Side-chain choices in a minibinder against purine-nucleoside phosphorylase

The target is a bacterial purine-nucleoside phosphorylase, or possibly one domain of it. Its site combines a short, largely nonpolar strand with neighbouring loops and helices, where hydrophobic side chains lie among charged and polar ones.

Target sequence: MKVISACLIGCECRYDQKSCLDQELEQLLREGKAIPVCPEQLGGLPTPRPPAEIIGGTGEDVLDGKARIIDDTGRDVTEEFLMGANQALKLAKTVGATSAILKENSPSCGSSFVYDGSFSGKKVPGVGLTAALFRRNGIEVTSEAKTSNE

Starting sequence of the 81-residue helical binder: GKEPYERMLEAMEKLLREGEYFLLDYMVRNFYDNVKEDKELYKERLDKTDEELELIISKMEMFLNNGDLDAFKEFIKLVRN

Folding the sequences together gives this model.
């Protein structure tokens, strides 16, 4: 059983990149081998919502209380993100998941890169909040971008 | 096979026992959306007739729309049968 970021298997996944990654993720879901999660929705954030970035570090720094998550209207959404990450972890443990495929660059789900908090599209190495929490709890995290120099 | 769905059903029952109603609703909504998207697939996967699958869908709707816990429990029984 795997946890998969819900945005990777929505309409965007069907139109986005395609065929083999989208088909493989959808097939896991249809076979009952994956549970889709959106940590931001699990934290009570609306859909749609303003984009958010981590300010003052990466997801590990948010877990350690050293950084915050701020949306592009200036609202602090750290508490919602933390609640959503913990809810996603609870679900992962409840279904016995030992691995997750999470959306790269996301402030919650990024496994290798996150945006740097400038709201300028600039990326830095680092992990999102949920990805960091999962790894601290022994859940292997990979991303849809694992093959990419792109 | 039904084995992956049995793990899902057991997880849903665990969430109910623990009072995790938000996560329970989230899991049921996700399964409901998948079933609605491809009813023919889930008829085959769950080994159900049209009428049995529609009853399963109806019980999920009663839970999701109204918080009907008896409907949730019946949904579980219907999938297992």
């Amino acid at each position: 059983m795997k946890v998969i970021s819900a945005c990777l298997i929505g309409c965007e996944c069907r139109y986005d990149q395609k065929s083999c990654l989208d088909q493989e993720l959808e097939q896991l879901l249809r076979e009952g081998k994956a549970i889709p999660v959106c940590p931001e929705q699990l934290g009570g954030l609306p859909t749609p919502r303003p984009p958010a970035e981590i300010i003052g570090g990466t997801g590990e720094d948010v877990l350690d209380g050293k950084a915050r998550i701020i949306d592009d209207t200036g609202r602090d959404v750290t508490e919602e993100f933390l609640m959503g990450a913990n809810q996603a972890l609870k679900l992962a443990k409840t279904v016995g998941a030992t691995s997750a495929i999470l959306k790269e660059n996301s402030p919650s789900c990024g496994s290798s890169f996150v945006y740097d908090g400038s709201f300028s599209g600039k990326k830095v190495p680092g992990v999102g909040l949920t990805a960091a929490l999962f790894r601290r709890n022994g859940i292997e995290v990979t991303s849809e971008a694992k093959t990419s120099n792109e | 096979g039904k084995e992956p769905y049995e793990r899902m059903l057991e997880a849903m029952e665990k969430l109910l026992r623990e009072g995790e109603y938000f996560l329970l609703d989230y899991m049921v909504r996700n399964f409901y959306d998948n079933v609605k998207e491809d009813k023919e697939l889930y008829k085959e996967r769950l080994d159900k007739t049209d009428e049995e699958l529609e009853l399963i869908i109806s019980k999920m709707e009663m839970f999701l729309n109204n918080g009907d816990l008896d409907a949730f429990k019946e949904f579980i029984k219907l999938v297992r049968n």

Every structure and binding effect described here is predicted by computation, not measured. Each candidate makes one replacement in the best design so far.

The first candidate, p.Tyr26Ala, alters a tyrosine in binder helix 2 that lies against target Val37, Leu42 and Leu91 and hydrogen-bonds to the backbone of Pro36 and Cys38. The replacement leaves the predicted hold far looser than at the start. The variant cannot be placed reliably, probably because alanine supplies neither the ring nor the hydroxyl.

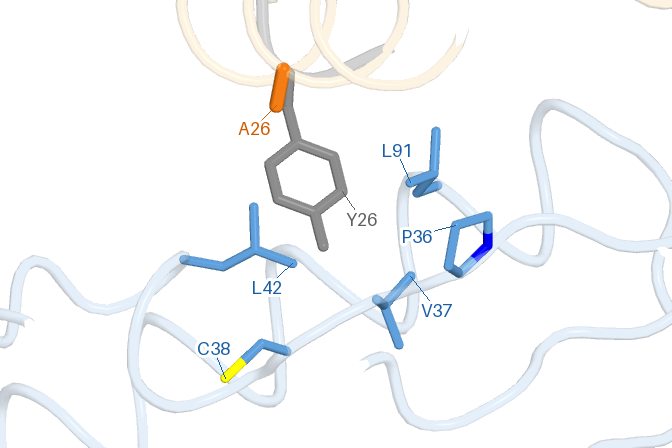
The p.Tyr26Ala variant is laid onto the earlier pose, with the old side chain gray, the new one orange, and target Pro36, Val37, Cys38, Leu42 and Leu91 blue. Here and below, any dashes link polar atoms that lie close in one sampled model; only those that persist from model to model count as bonds in the text.

In binder helix 1, p.Leu15Ile changes a leucine that touches target Thr94. The prediction is a regression from the starting design. No dependable pose emerges, but branching next to the backbone may suit this helical position poorly.

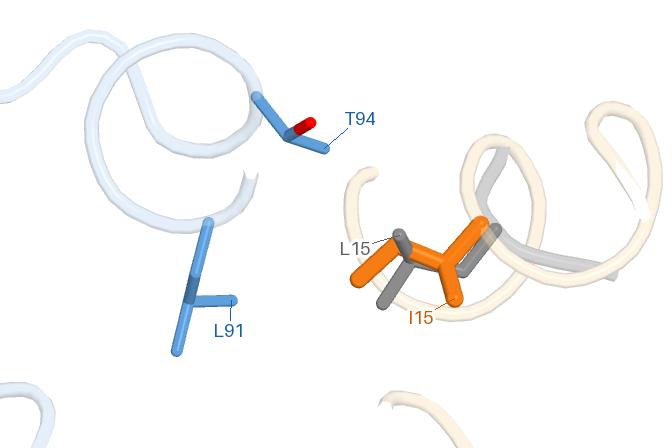
Replacement p.Leu15Ile is shown with target Leu91 and Thr94.

In binder helix 3, p.Leu41Phe changes a leucine resting against target Arg30. Modelled binding moves sharply upward, and Phe41 is carried forward. The ring also meets Arg30, and binder Arg7 reaches target Met1, although binder Tyr26 and Arg45 lose hydrogen bonds to the backbone of target Pro36 and Arg30, respectively. A flat aromatic face plausibly covers the long arginine side chain better than leucine does.

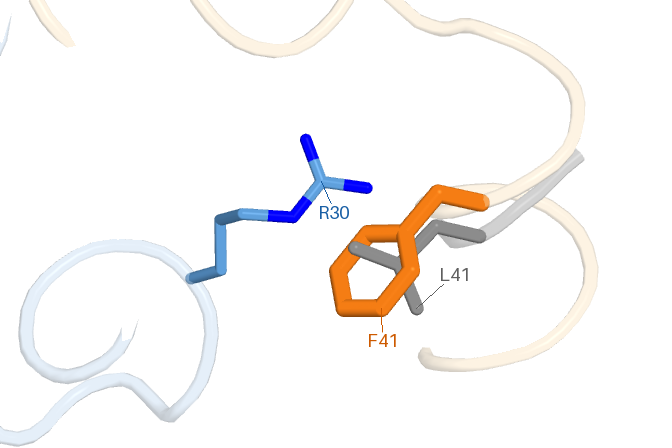
Replacement p.Leu41Phe is shown with target Arg30.

Candidate p.Ala11His alters a helix 1 alanine that sits against target Thr94 and Val95. When histidine is introduced, the predicted complex is far weaker than with the best design so far. Its arrangement is uncertain; a space that fits a methyl group probably cannot take a ring.

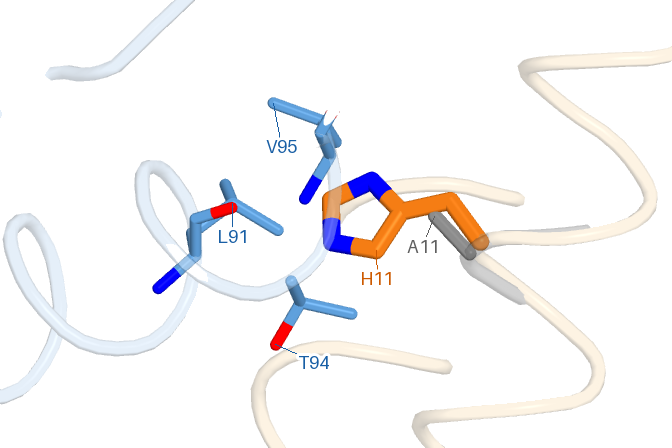
The p.Ala11His variant is laid onto the earlier pose beside target Leu91, Thr94 and Val95.

Candidate p.Tyr26Lys returns to the tyrosine, which still touches target Val37, Leu42 and Leu91 and bonds to the Cys38 backbone. It leaves the computed hold much looser. The binder shifts, and lysine only grazes Leu42. Taken with the alanine result, this suggests that the patch needs a broad, uncharged side chain and that length is not enough.

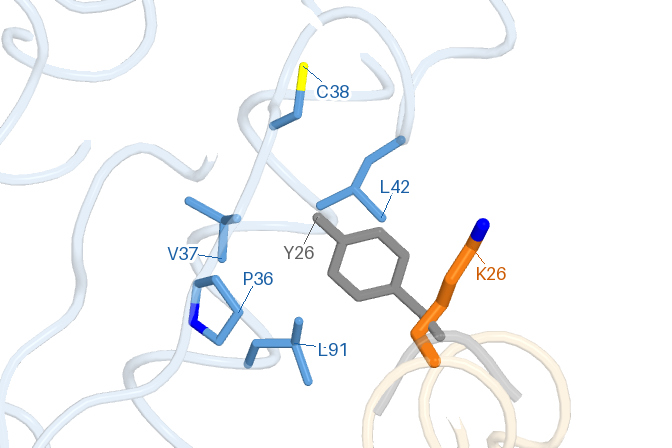
Replacement p.Tyr26Lys is shown with target Pro36, Val37, Cys38, Leu42 and Leu91.

In helix 2, p.Met27Trp changes a methionine in contact with target Leu91. The result is a large predicted regression. Tryptophan reaches target Ile35, Leu91 and Val95, but binder Tyr26 loses Leu91. The bulky indole may gain its contacts by crowding an important neighbour.

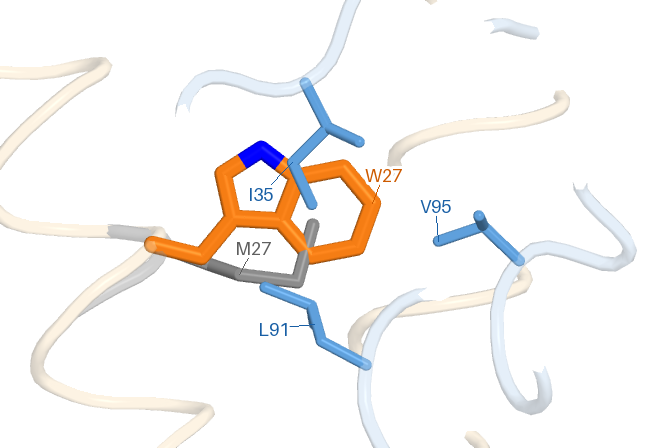
Replacement p.Met27Trp is shown with target Ile35, Leu91 and Val95.

In helix 1, p.Met8Ile changes a methionine lying against target Ile35. Computed binding moves upward, so Ile8 joins Phe41 in the best design so far. Isoleucine touches target Gly32 as well as Ile35, binder Leu23 gains target Leu91, and binder Asn30 hydrogen-bonds to the target Pro36 backbone. A compact, less flexible side chain may let the helices settle more snugly.

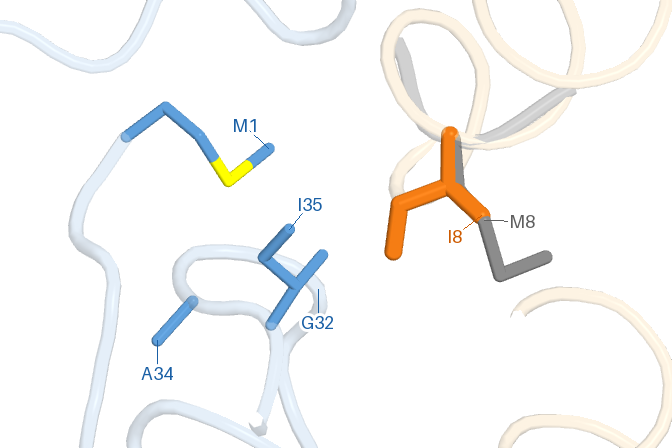
Replacement p.Met8Ile is shown with target Met1, Gly32, Ala34 and Ile35.

Candidate p.Tyr5Trp alters a loop tyrosine that touches target Gly32 and hydrogen-bonds to the Arg30 backbone. With tryptophan in place, the modelled complex is weaker. The indole meets target Glu31 and Gly32 without making that bond, and binder Arg45 loses its packing and backbone bond with Glu31. The tyrosine hydroxyl probably helps secure this edge.

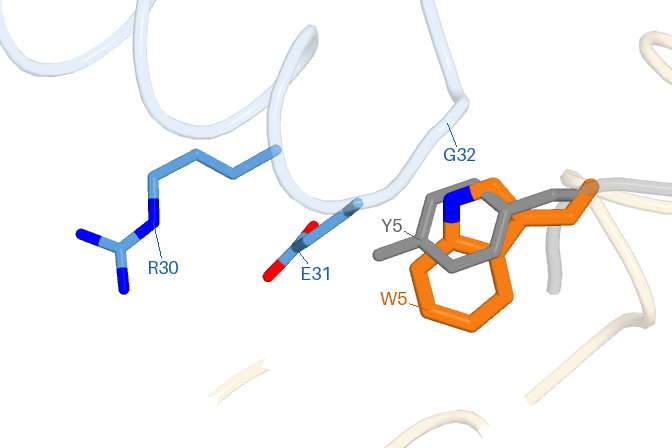
Replacement p.Tyr5Trp is shown with target Arg30, Glu31 and Gly32.

In helix 2, p.Leu23Phe changes a leucine set against target Gln87, Lys90 and Leu91. It leaves the predicted grip far looser. Phenylalanine keeps those partners, but binder Ile8 loses target Ile35, binder Tyr26 loses target Val37, and the bond to target Pro36 passes from binder Asn30 to Tyr26. The larger ring may prop the binder away from the strand.

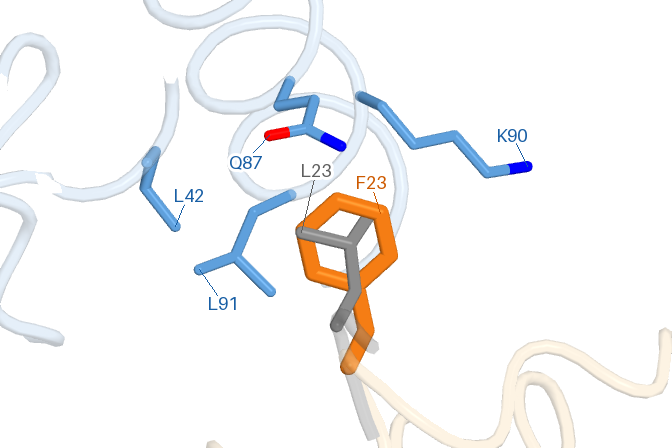
Replacement p.Leu23Phe is shown with target Leu42, Gln87, Lys90 and Leu91.

Candidate p.Tyr42Asp alters a helix 3 tyrosine that only brushes target Leu29 and Arg30. The model reports a large regression. Aspartate has just a glancing contact with Arg30, so the contacts do not explain the loss. A short, charged side chain might destabilize the binder's own helix or packing.

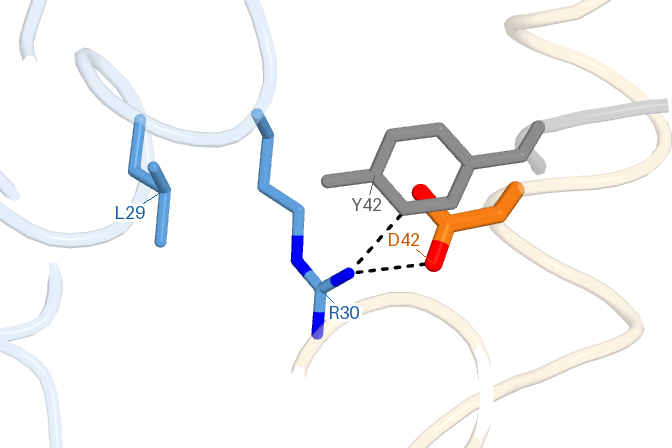
Replacement p.Tyr42Asp is shown with target Leu29 and Arg30.

In helix 1, p.Arg7Phe changes the arginine beside target Met1. Predicted binding moves steeply downward. Phenylalanine still touches Met1, and binder Pro4 and Glu20 gain interactions, but binder Tyr5 and Ile8 both lose target Gly32, and Tyr5 loses its bond to target Arg30. A rigid ring here seems to disturb the seating of nearby residues.

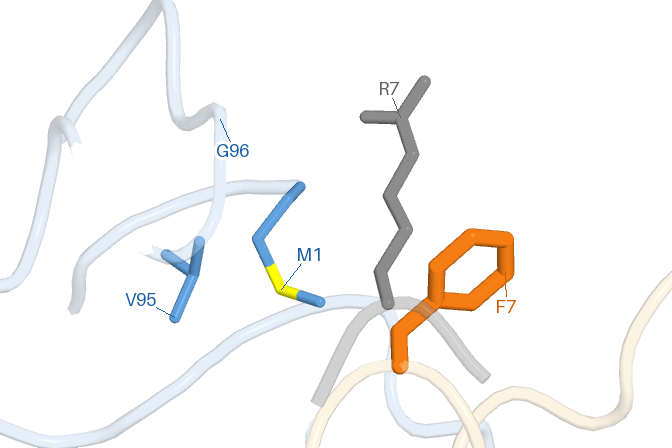
Replacement p.Arg7Phe is shown with target Met1, Val95 and Gly96.

Candidate p.Glu20Ala alters a loop glutamate that leans on target Lys90. When alanine is introduced, the computed complex is weaker. Alanine scarcely reaches the lysine, and the bond to target Pro36 again passes from binder Asn30 to Tyr26. Glutamate probably contributes both reach and a favorable charge.

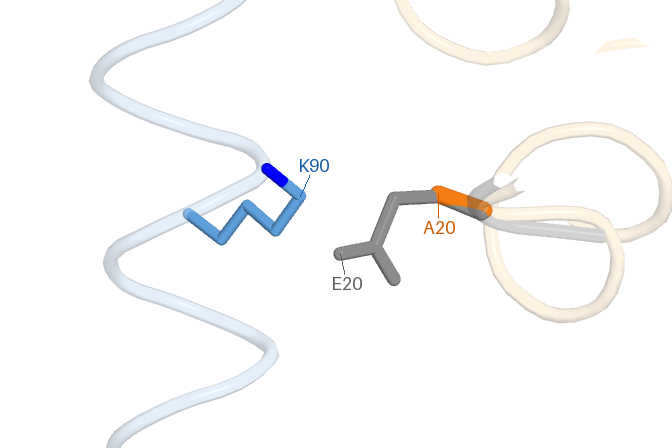
Replacement p.Glu20Ala is shown with target Lys90.

Candidate p.Phe41Leu exchanges the helix 3 ring on target Arg30 for the starting leucine, now with Ile8 present. It leaves the expected hold far looser. Leucine makes little contact with Arg30, binder Ile8 loses target Ile35, and binder Tyr26 loses target Val37 while its backbone bond moves from Cys38 to Pro36. The ring therefore appears to steady the wider interface.

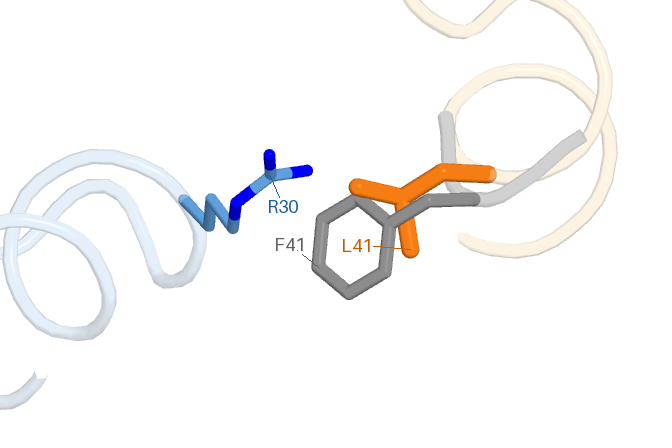
Replacement p.Phe41Leu is shown with target Arg30.

Candidate p.Arg7Lys revisits the helix 1 arginine that touches target Met1. The prediction is essentially no change, and Arg7 is retained. Lysine keeps the Met1 contact. Since phenylalanine does too, what the position prefers is probably flexibility, positive charge or both.

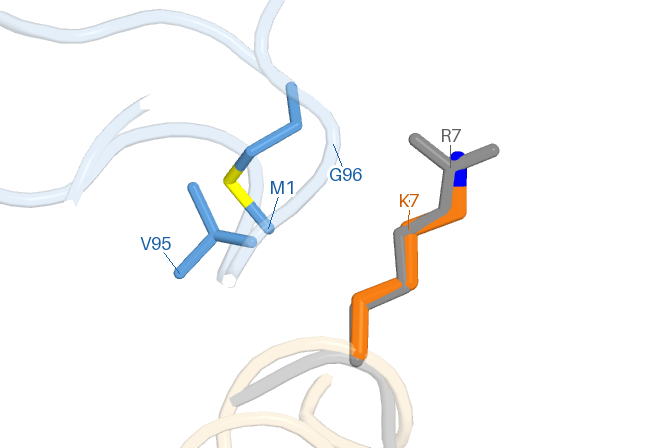
Replacement p.Arg7Lys is shown with target Met1, Val95 and Gly96.

Candidate p.Tyr42Met revisits the helix 3 tyrosine at the fringe of target Leu29 and Arg30. Modelled binding moves neither clearly up nor down, and Tyr42 stays. Methionine only skims Arg30, and added contacts from binder Tyr5, Met27 and Asn34 bring no evident benefit. Unlike aspartate, methionine may preserve nonpolar bulk that the binder's fold needs.

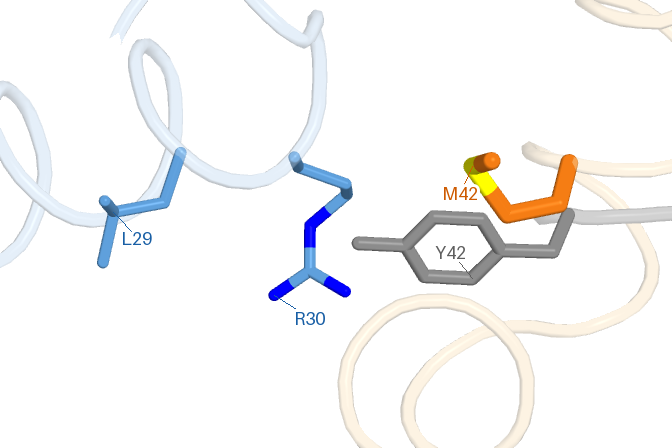
Replacement p.Tyr42Met is shown with target Leu29 and Arg30.

In helix 1, p.Leu15Trp changes the leucine against target Thr94. With this replacement, the predicted complex is much weaker. Tryptophan touches target Leu91 and Thr94 and hydrogen-bonds to the latter, yet binder Ala11 loses target Thr94 and Val95, and binder Lys14 loses Thr94. The indole may lift the helix; given the isoleucine result, both size and shape seem to matter.

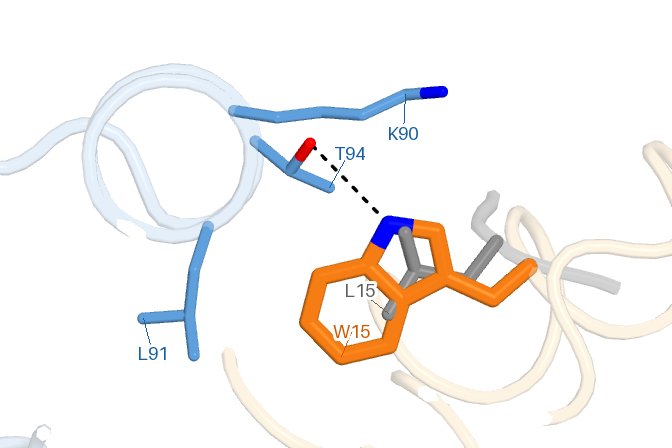
Replacement p.Leu15Trp is shown with target Lys90, Leu91 and Thr94.

Candidate p.Ile8Phe alters the helix 1 isoleucine that meets target Gly32 and Ile35. Computed binding moves far downward. Phenylalanine keeps Ile35 but not Gly32, and binder Ala11 loses target Thr94. The space apparently fits compact isoleucine better than either the longer methionine or a broad ring.

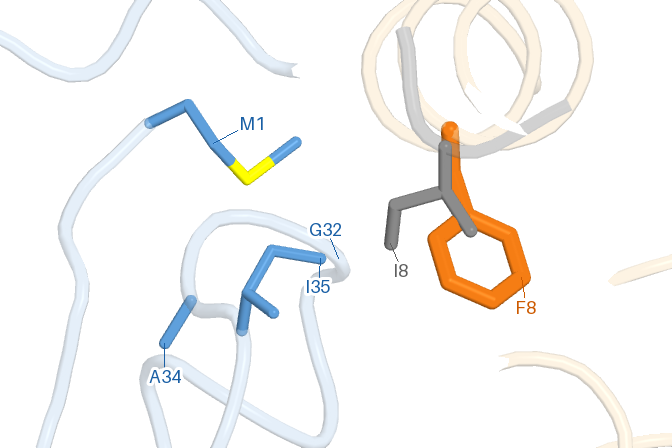
Replacement p.Ile8Phe is shown with target Met1, Gly32, Ala34 and Ile35.

The best design of the series carries p.Met8Ile and p.Leu41Phe, and its predicted binding is far better than that of the start, with a confidently modelled interface.

Final sequence: GKEPYERILEAMEKLLREGEYFLLDYMVRNFYDNVKEDKEFYKERLDKTDEELELIISKMEMFLNNGDLDAFKEFIKLVRN

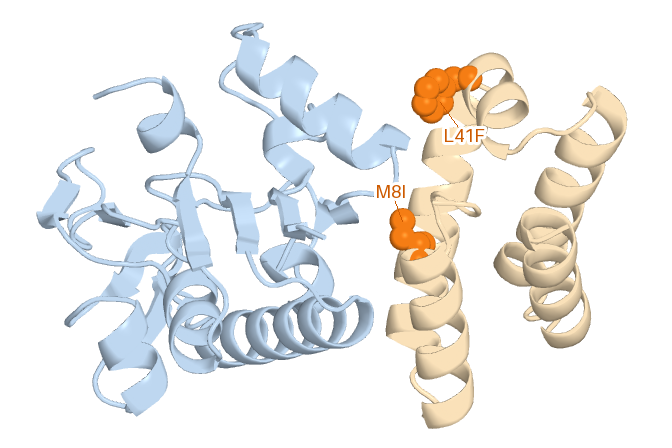
The whole final complex has the target in pale blue and the binder in pale orange, with the side chains from p.Met8Ile and p.Leu41Phe as orange spheres.

The predictions favor aromatic anchors at binder Tyr26, over target Val37, Leu42 and Leu91 with a bond to the Cys38 backbone, and at binder Phe41, against target Arg30. Around them, they favor closely fitted nonpolar binder residues: compact Ile8 on the target strand, and small Ala11 with medium-sized Leu15, Leu23 and Met27 along the target helix bearing Leu91 and Thr94. At the binder's edges, the preference is for a hydrogen-bonding Tyr5, arginine or lysine at position 7, Glu20 near target Lys90, and tyrosine or methionine at position 42.

The predictions argue against trimming the anchors or Glu20, placing lysine at position 26 or aspartate at 42, and enlarging Tyr5. They also disfavor the rings tried at positions 7, 8, 11, 15, 23 and 27. Even where a larger side chain gains contacts of its own, predicted binding can fall as its neighbours lose theirs.